Student: Which surface of the target, a VOC domain-containing protein from Bacteroidota, does this minibinder cover?

The target sequence is MEIKSLQLFCQSVSRQKVFYQDLLGIAGSSTSESTLDLSFKENLLTFKESDNTCYYHFAFLIPTGSLESAIEYLESKSIDVLPFKGEKIVEFGTGRAIYFYDPEGNIAEFIERPSLNYPGKKEFEIGDVIKVNEIGLPCKATLSMSRRLMEDYGVVPVQKNLLSSEFRWIGDFNGVFIVTKIGRPWKPTKKPGIVNDFRIRFSTPKGVFDLSFQDNEVVENNSDK

The starting binder is MKTKEELYQDMLGELSQQLAKKYGLDDEDAVHIYPSFNYNFGGQDLTLEQVKAKLEAIAKRFA

A model of the two together, with the target as the first chain:
């Protein structure tokens, strides 16, 4: 799956702007006081203001080899890198990641995926962030949601067999839904996965899709493909 | 009817699930066994014994 844009809600666009643009230095624009667009090399992350309490898990893809420097970058700005089992870097066989909170309580991640054909880099610069690569999708019915993503939208999983009803990796190294049971904690935190509304535009071999998730209901925004 | 390649990939998935249970792995760790094997060893001409040993080495990293 190739994520083209991701639109999330937040309680304060101003707070997100201070964190992502002013502190971190990510390029972006505000089309209104209630919207913040963050631009990466390959795609877009949008925050849209809402009165509802919400938080997400999402990941940013960074160049392979830059994760140690990315830790130093975050910590130089007084952003804590969340530990897991006493280590800041989580290794998982196909790559490495670090985790941090943003001001809205989102669990953000910097991830390296060396199987992808991007140039490696040791010195991290914030302009090196390639794309939003992952979005968490806590669901009431994980098997049904996973089947719909695979069959209707062509989001092919890297795993061949279904391993669990509680945690599923639906997508590939270019872009993935992390489909989870509601209430399952987001690693490395104790913060439970909750159902949140969002909009995502993405491509697969089946076409280009623009979907809104509204209380786990899938609403197609552009369905002529 | 599954192809020979599809049957092989199903076997890798089943062995990965068995190893996750053997080491008591959390589901979030267990999901990485199968794709880690294919990333590191995919396309190699391995014996069944070598496949099992490599999958087990991957699973042990999460134990």
């Amino acid at each position: 799956m190739e994520i083209k844009s991701l639109q999330l809600f937040c309680q304060s666009v101003s707070r997100q702007k201070v964190f992502y643009q002013d502190l971190l230095g990510i390029a972006g624009s505000s089309t209104s006081e209630s919207t913040l667009d963050l631009s990466f090399k390959e795609n877009l992350l949008t925050f849209k203001e809402s009165d509802n309490t919400c938080y997400y898990h999402f990941a940013f893809l960074i160049p392979t080899g830059s994760l140690e420097s990315a830790i130093e970058y975050l910590e130089s700005k007084s952003i804590d890198v969340l530990p897991f089992k006493g280590e800041k870097i989580v290794e998982f066989g196909t790559g490495r990641a670090i985790y941090f909170y943003d001001p809205e309580g989102n669990i953000a991640e910097f991830i390296e995926r060396p199987s992808l054909n991007y140039p490696g880099k040791k010195e991290f610069e914030i302009g090196d962030v390639i794309k939003v690569n992952e979005i968490g999708l806590p669901c009431k019915a994980t098997l049904s949601m996973s089947r719909r993503l695979m069959e209707d939208y062509g989001v092919v999983p890297v795993q061949k067999n279904l391993l669990s009803s509680e945690f599923r990796w639906i997508g590939d190294f270019n872009g993935v839904f992390i489909v989870t049971k509601i209430g399952r904690p987001w690693k490395p935190t104790k913060k439970p996965g909750i159902v949140n509304d969002f909009r995502i535009r993405f491509s697969t071999p089946k076409g280009v899709f623009d979907l809104s998730f509204q209380d786990n209901e899938v609403v197609e925004n552009n369905s002529d493909k | 009817m599954k192809t020979k390649e599809e049957l092989y990939q199903d076997m890798l998935g089943e062995l990965s699930q068995q190893l996750a249970k053997k080491y008591g792995l959390d589901d979030e760790d267990a999901v990485h066994i199968y794709p880690s094997f294919n990333y590191n060893f995919g396309g190699q001409d391995l014996t069944l014994e070598q496949v099992k040993a490599k999958l087990e080495a991957i699973a042990k990293r999460f134990a």

Tutor: It covers two strand residues, Phe167 and Trp169, and nearby loops bearing Phe92, Val158, Gln159, Arg184 and Lys187, with the helical Asn161 alongside. The binder's second helix makes most of the contacts. Structures and outcomes alike come from a prediction model's assessment of each variant, not from measurement.

Student: What does Glu28Ser/Asn40Gln do in the binder's second helix?

Tutor: The pair ranks higher than the start and becomes the working design. Glu28 rests against the target's Phe167 and Lys187; serine keeps the Phe167 contact and hydrogen bonds to Lys187. Position 40 only grazes the target's Gly93 either way, while binder Gly13 gains a backbone hydrogen bond to Gln159. The serine's bond may help, but neither change is tested alone.

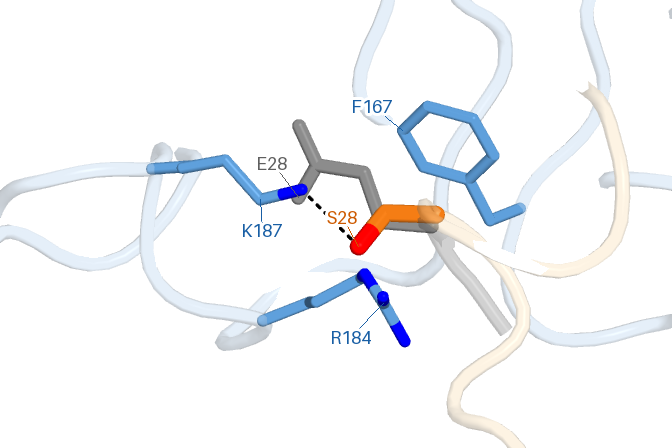
Glu28Ser is shown with the old side chain in gray, the new one in orange, and target Phe167, Arg184 and Lys187 in blue. The close-ups each come from a single predicted structure, whose polar contacts are dashed; the text follows the consensus of the predictions, so the two can differ.

Student: And Gly13Leu/Asp27Phe, in the first and second helices?

Tutor: The pair is predicted to destabilize the complex greatly, so it is dropped. Gly13 has that bond to the target's Gln159, and Asp27 hydrogen bonds to Ser164 while touching Phe167. The model cannot place this variant reliably. Either bulky replacement might crowd the interface, and phenylalanine cannot make aspartate's side-chain bond.

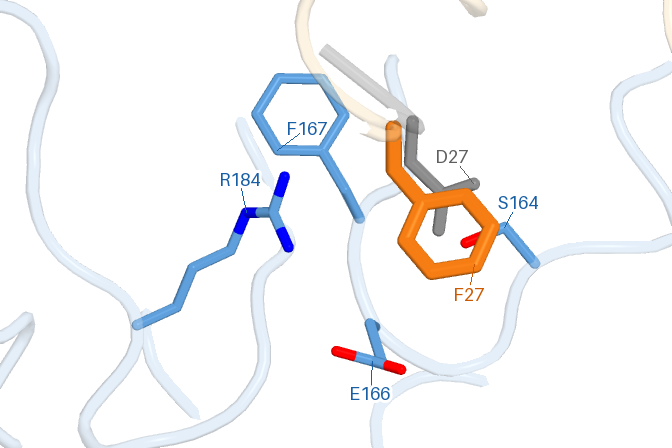
Asp27Phe is shown with target Ser164, Glu166, Phe167 and Arg184.

Student: What about Asp27Ser?

Tutor: It ranks lower, and Asp27 stays. Serine still bonds to the target's Ser164, but the Phe167 contact disappears, as does the bond from binder Gly13 to Gln159. A hydrogen bond alone seems insufficient here; aspartate's shape or charge may also count.

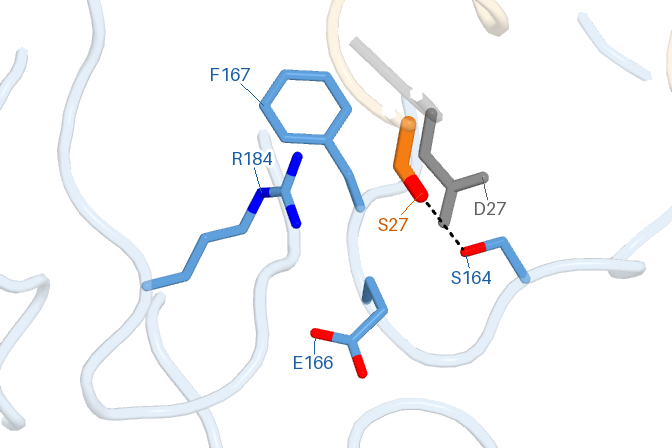
Asp27Ser is shown with target Ser164, Glu166, Phe167 and Arg184.

Student: How does Glu14Thr/Ser16Asn fare in the first helix?

Tutor: By the model, it is less likely to bind, and neither change is kept. Glu14 only brushes the target's Asn161, and Ser16 its Gln159. Such faint contacts don't explain the result, and the variant's position is uncertain. Both new residues tend to suit helices less well, which could contribute.

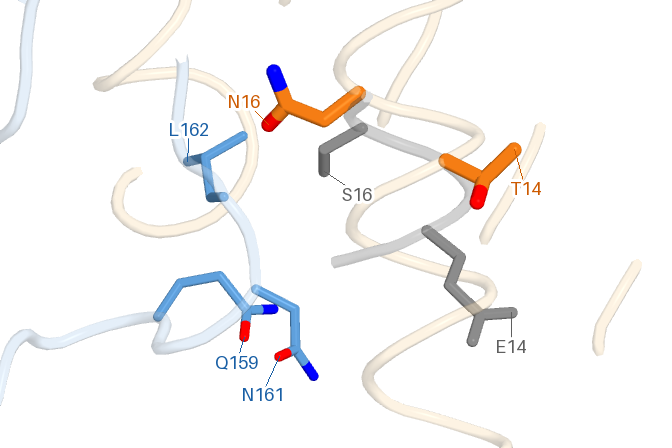
Glu14Thr/Ser16Asn is shown with target Gln159, Asn161 and Leu162.

Student: And Asp10Ser, in the same helix?

Tutor: The predicted effect is negative, so Asp10 remains. It makes a backbone hydrogen bond to the target's Asn161, which serine could in principle retain. With no dependable placement for the variant, the contacts leave the cause open.

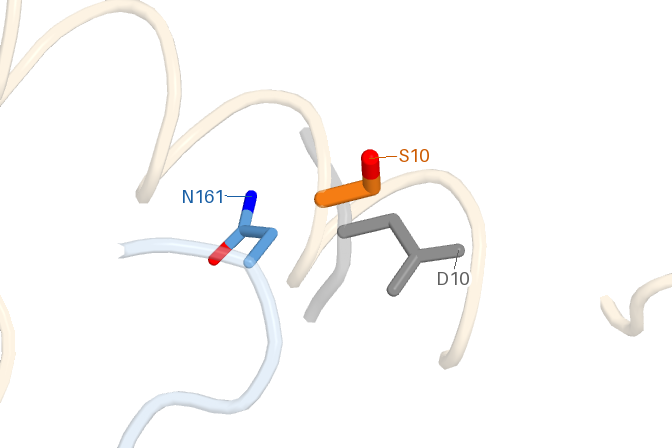
Asp10Ser is shown with target Asn161.

Student: What happens with Asp26Tyr, in the loop before the second helix?

Tutor: It ranks far worse than the working design and is discarded. Asp26 forms a salt bridge, a pairing of opposite charges, with the target's Arg184. The variant's fit is unresolved, but a large neutral ring cannot supply that pairing, which plausibly accounts for the drop.

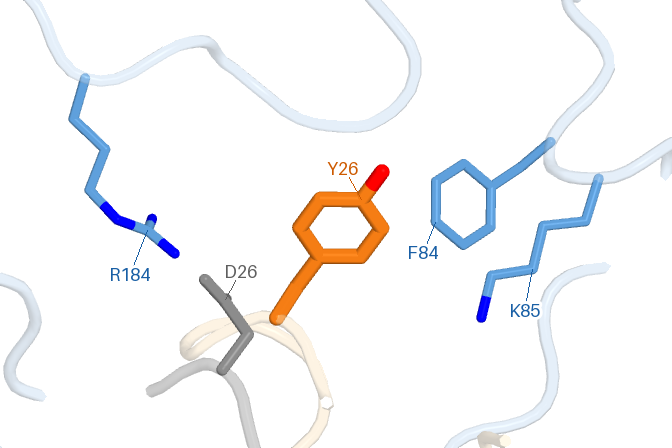
Asp26Tyr is shown with target Phe84, Lys85 and Arg184.

Student: How about Asp29Thr, early in the second helix?

Tutor: This is predicted to destabilize the complex, and the working design stands. Asp29 makes a salt bridge with the target's Lys187. Threonine is uncharged and branches near the backbone, so it may present the wrong group to the lysine, though the model offers no trustworthy arrangement to inspect.

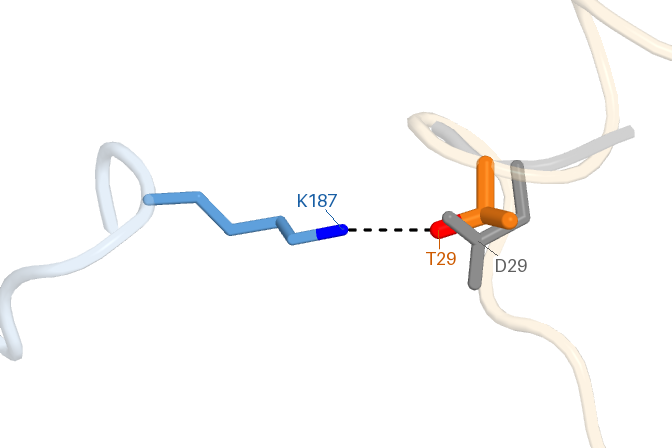
Asp29Thr is shown with target Lys187.

Student: Back at position 27, what does Asp27Gln do?

Tutor: Glutamine ranks lower and is not adopted. It can hydrogen bond, but it is neutral and longer than the aspartate that meets the target's Ser164 and Phe167. Its contacts are uncertain; as with serine, polarity alone appears not to be enough.

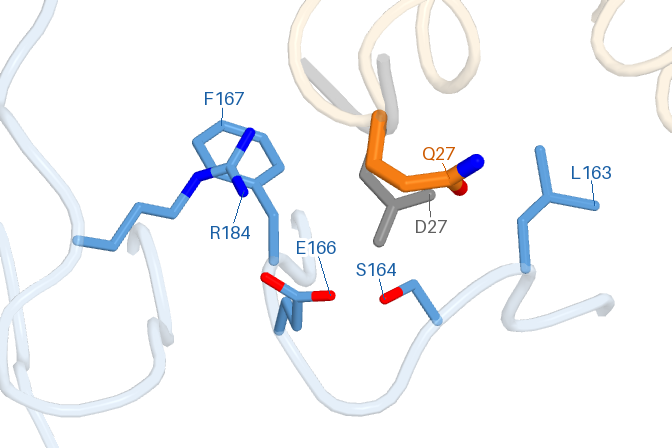
Asp27Gln is shown with target Leu163, Ser164, Glu166, Phe167 and Arg184.

Student: And Asp27Met?

Tutor: Methionine also ranks worse, leaving Asp27 in place. It might suit the target's Phe167 ring, but it is a poor hydrogen-bond partner for Ser164, and the model settles on no clear fit. Every replacement so far removes a negative charge near the target's Arg184, which may be the shared cost.

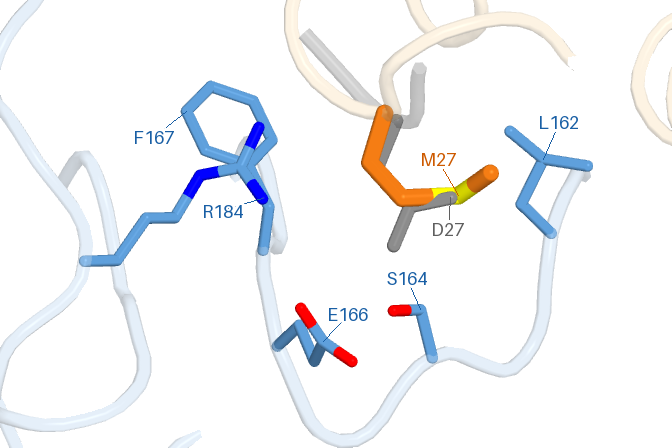
Asp27Met is shown with target Leu162, Ser164, Glu166, Phe167 and Arg184.

Student: What does the round with Val31Thr show?

Tutor: The variant is less likely to bind, by the model, so valine stays. In the second helix, Val31 nestles against the target's Phe167 and Trp169. Threonine retains only Phe167, and binder Gly13 loses its bond to Gln159. The two side chains are nearly the same shape, which suggests that this aromatic patch prefers a methyl group to a hydroxyl.

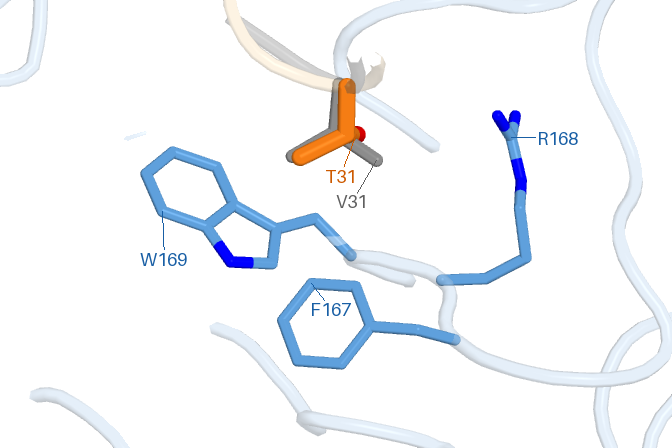
Val31Thr is shown with target Phe167, Arg168 and Trp169.

Student: Next door, what about His32Arg?

Tutor: The predicted effect is strongly negative, and histidine is retained. Its compact ring lies against the target's Phe92 and Trp169. The arginine variant has no reliable placement, but a long, positive side chain could fit poorly between those rings and be repelled by the nearby Lys187.

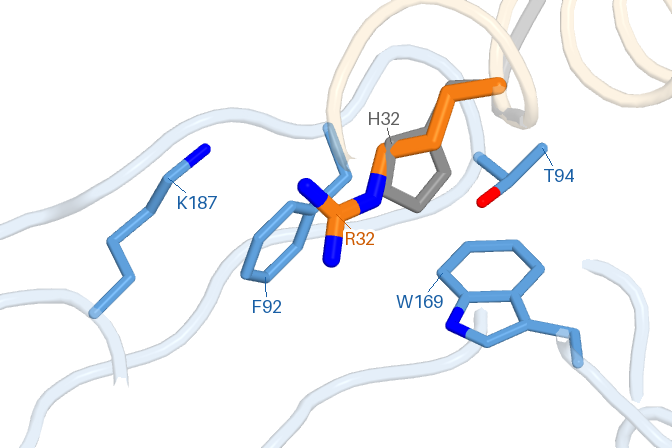
His32Arg is shown with target Phe92, Thr94, Trp169 and Lys187.

Student: How does Asp29Glu compare?

Tutor: It ranks below the working design and is set aside. Glutamate keeps the charge that Asp29 offers the target's Lys187, yet the model is unsure how this variant sits. Together with the threonine result, that suggests aspartate's particular geometry matters, and charge alone is insufficient.

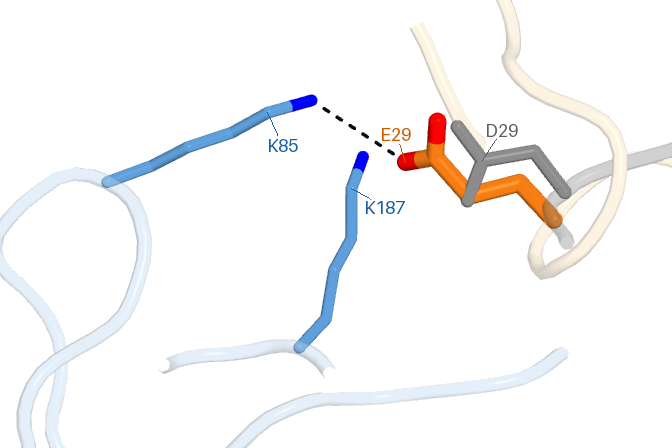
Asp29Glu is shown with target Lys85 and Lys187.

Student: And Glu14Asp, in the first helix?

Tutor: It is predicted to stabilize the complex and joins the working design. Where Glu14 only skims the target's Asn161, Asp14 hydrogen bonds to it. The charge is unchanged, so the shorter side chain probably puts its carboxylate in a better position to meet the amide.

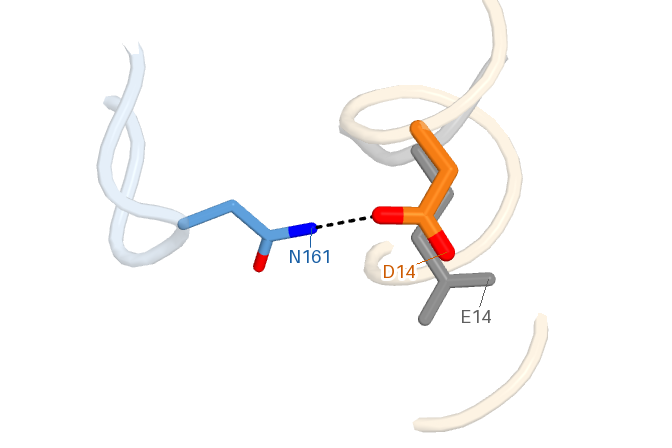
Glu14Asp is shown with target Asn161.

Student: What comes of Ser28Asp/Phe62Ile?

Tutor: The pair ranks far lower, and both changes are dropped. Ser28 touches the target's Phe167 and bonds to Lys187, while Phe62, in the third helix, leans on the target's Phe92. The new arrangement is uncertain. Aspartate might crowd an already acidic stretch of the binder, or isoleucine might lose the ring-to-ring contact; this round cannot separate them.

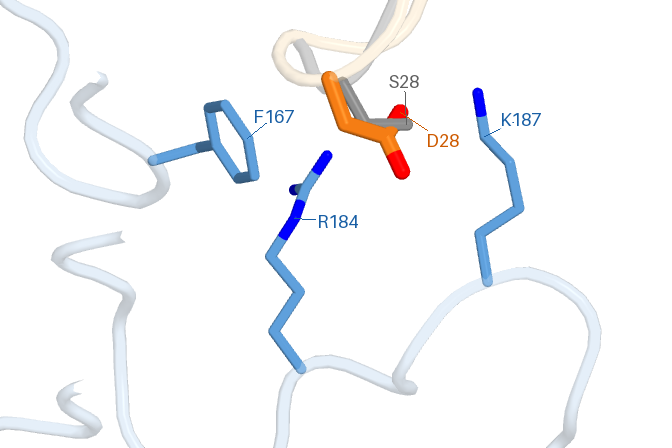
Ser28Asp is shown with target Phe167, Arg184 and Lys187.

Student: And Pro35Gln, within the second helix?

Tutor: It ranks far higher and is carried forward. In the working design, Pro35 contacts the target's Thr94 and Phe173; glutamine keeps Phe173 and trades Thr94 for Val158. Elsewhere, binder Asp10 gains a hydrogen bond to Gln159, Asp27 a salt bridge with Arg184, and Val31 a contact with Val158. Binder Gly13 loses its bond to Gln159, and binder Gln17 loses its bond to the Leu162 backbone and its contact with Leu163. Proline lacks the backbone NH that helices use for hydrogen bonding, so replacing it may let the helix settle differently against the target.

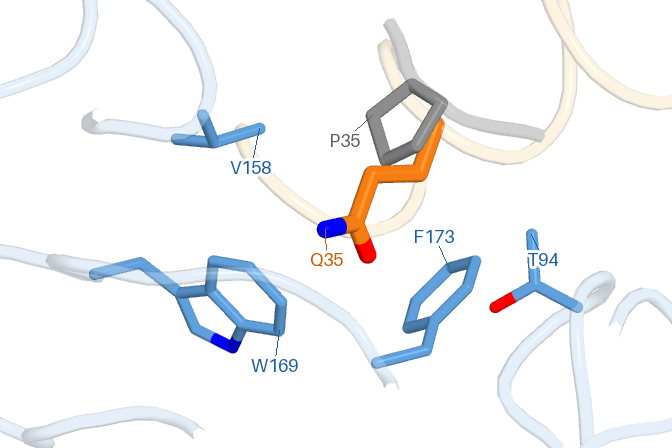
Pro35Gln is shown with target Thr94, Val158, Trp169 and Phe173.

Student: Which design is best overall?

Tutor: The one carrying Glu14Asp/Glu28Ser/Pro35Gln/Asn40Gln. It ranks far better than the start and its interface is predicted with confidence, though whether it really binds is unknown.

Its sequence is MKTKEELYQDMLGDLSQQLAKKYGLDDSDAVHIYQSFNYQFGGQDLTLEQVKAKLEAIAKRFA

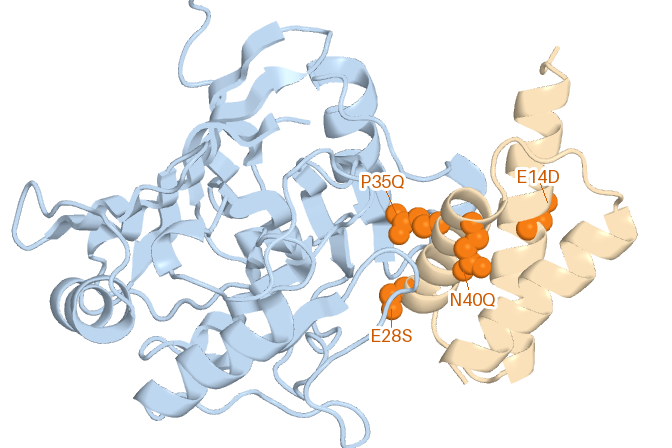
The final complex is shown with the target in pale blue, the binder in pale orange, and side chains that differ from the start as orange spheres.

Student: So what does this target want from a binder?

Tutor: The predictions favor aspartates at binder positions 26, 27 and 29, facing the target's Arg184 and Lys187, with Asp27 also bonding to Ser164. They favor nonpolar Val31 against Phe167 and Trp169, the His32 ring against Phe92, and glutamine over proline at 35, beside Val158 and Phe173. In the first helix, they favor Asp10 and Asp14, which meet Gln159 and Asn161.

Ser28 and Phe62 appear useful, but are only tested in paired changes. Binder Tyr34, Ser36 and Tyr39 also contact the target, though no round varies them.

The predictions argue against neutralizing the aspartates at 26, 27 and 29, lengthening the one at 29, or putting a hydroxyl at 31 or arginine at 32. Side-chain length seems to matter along with charge, since aspartate is favored over glutamate at both 14 and 29.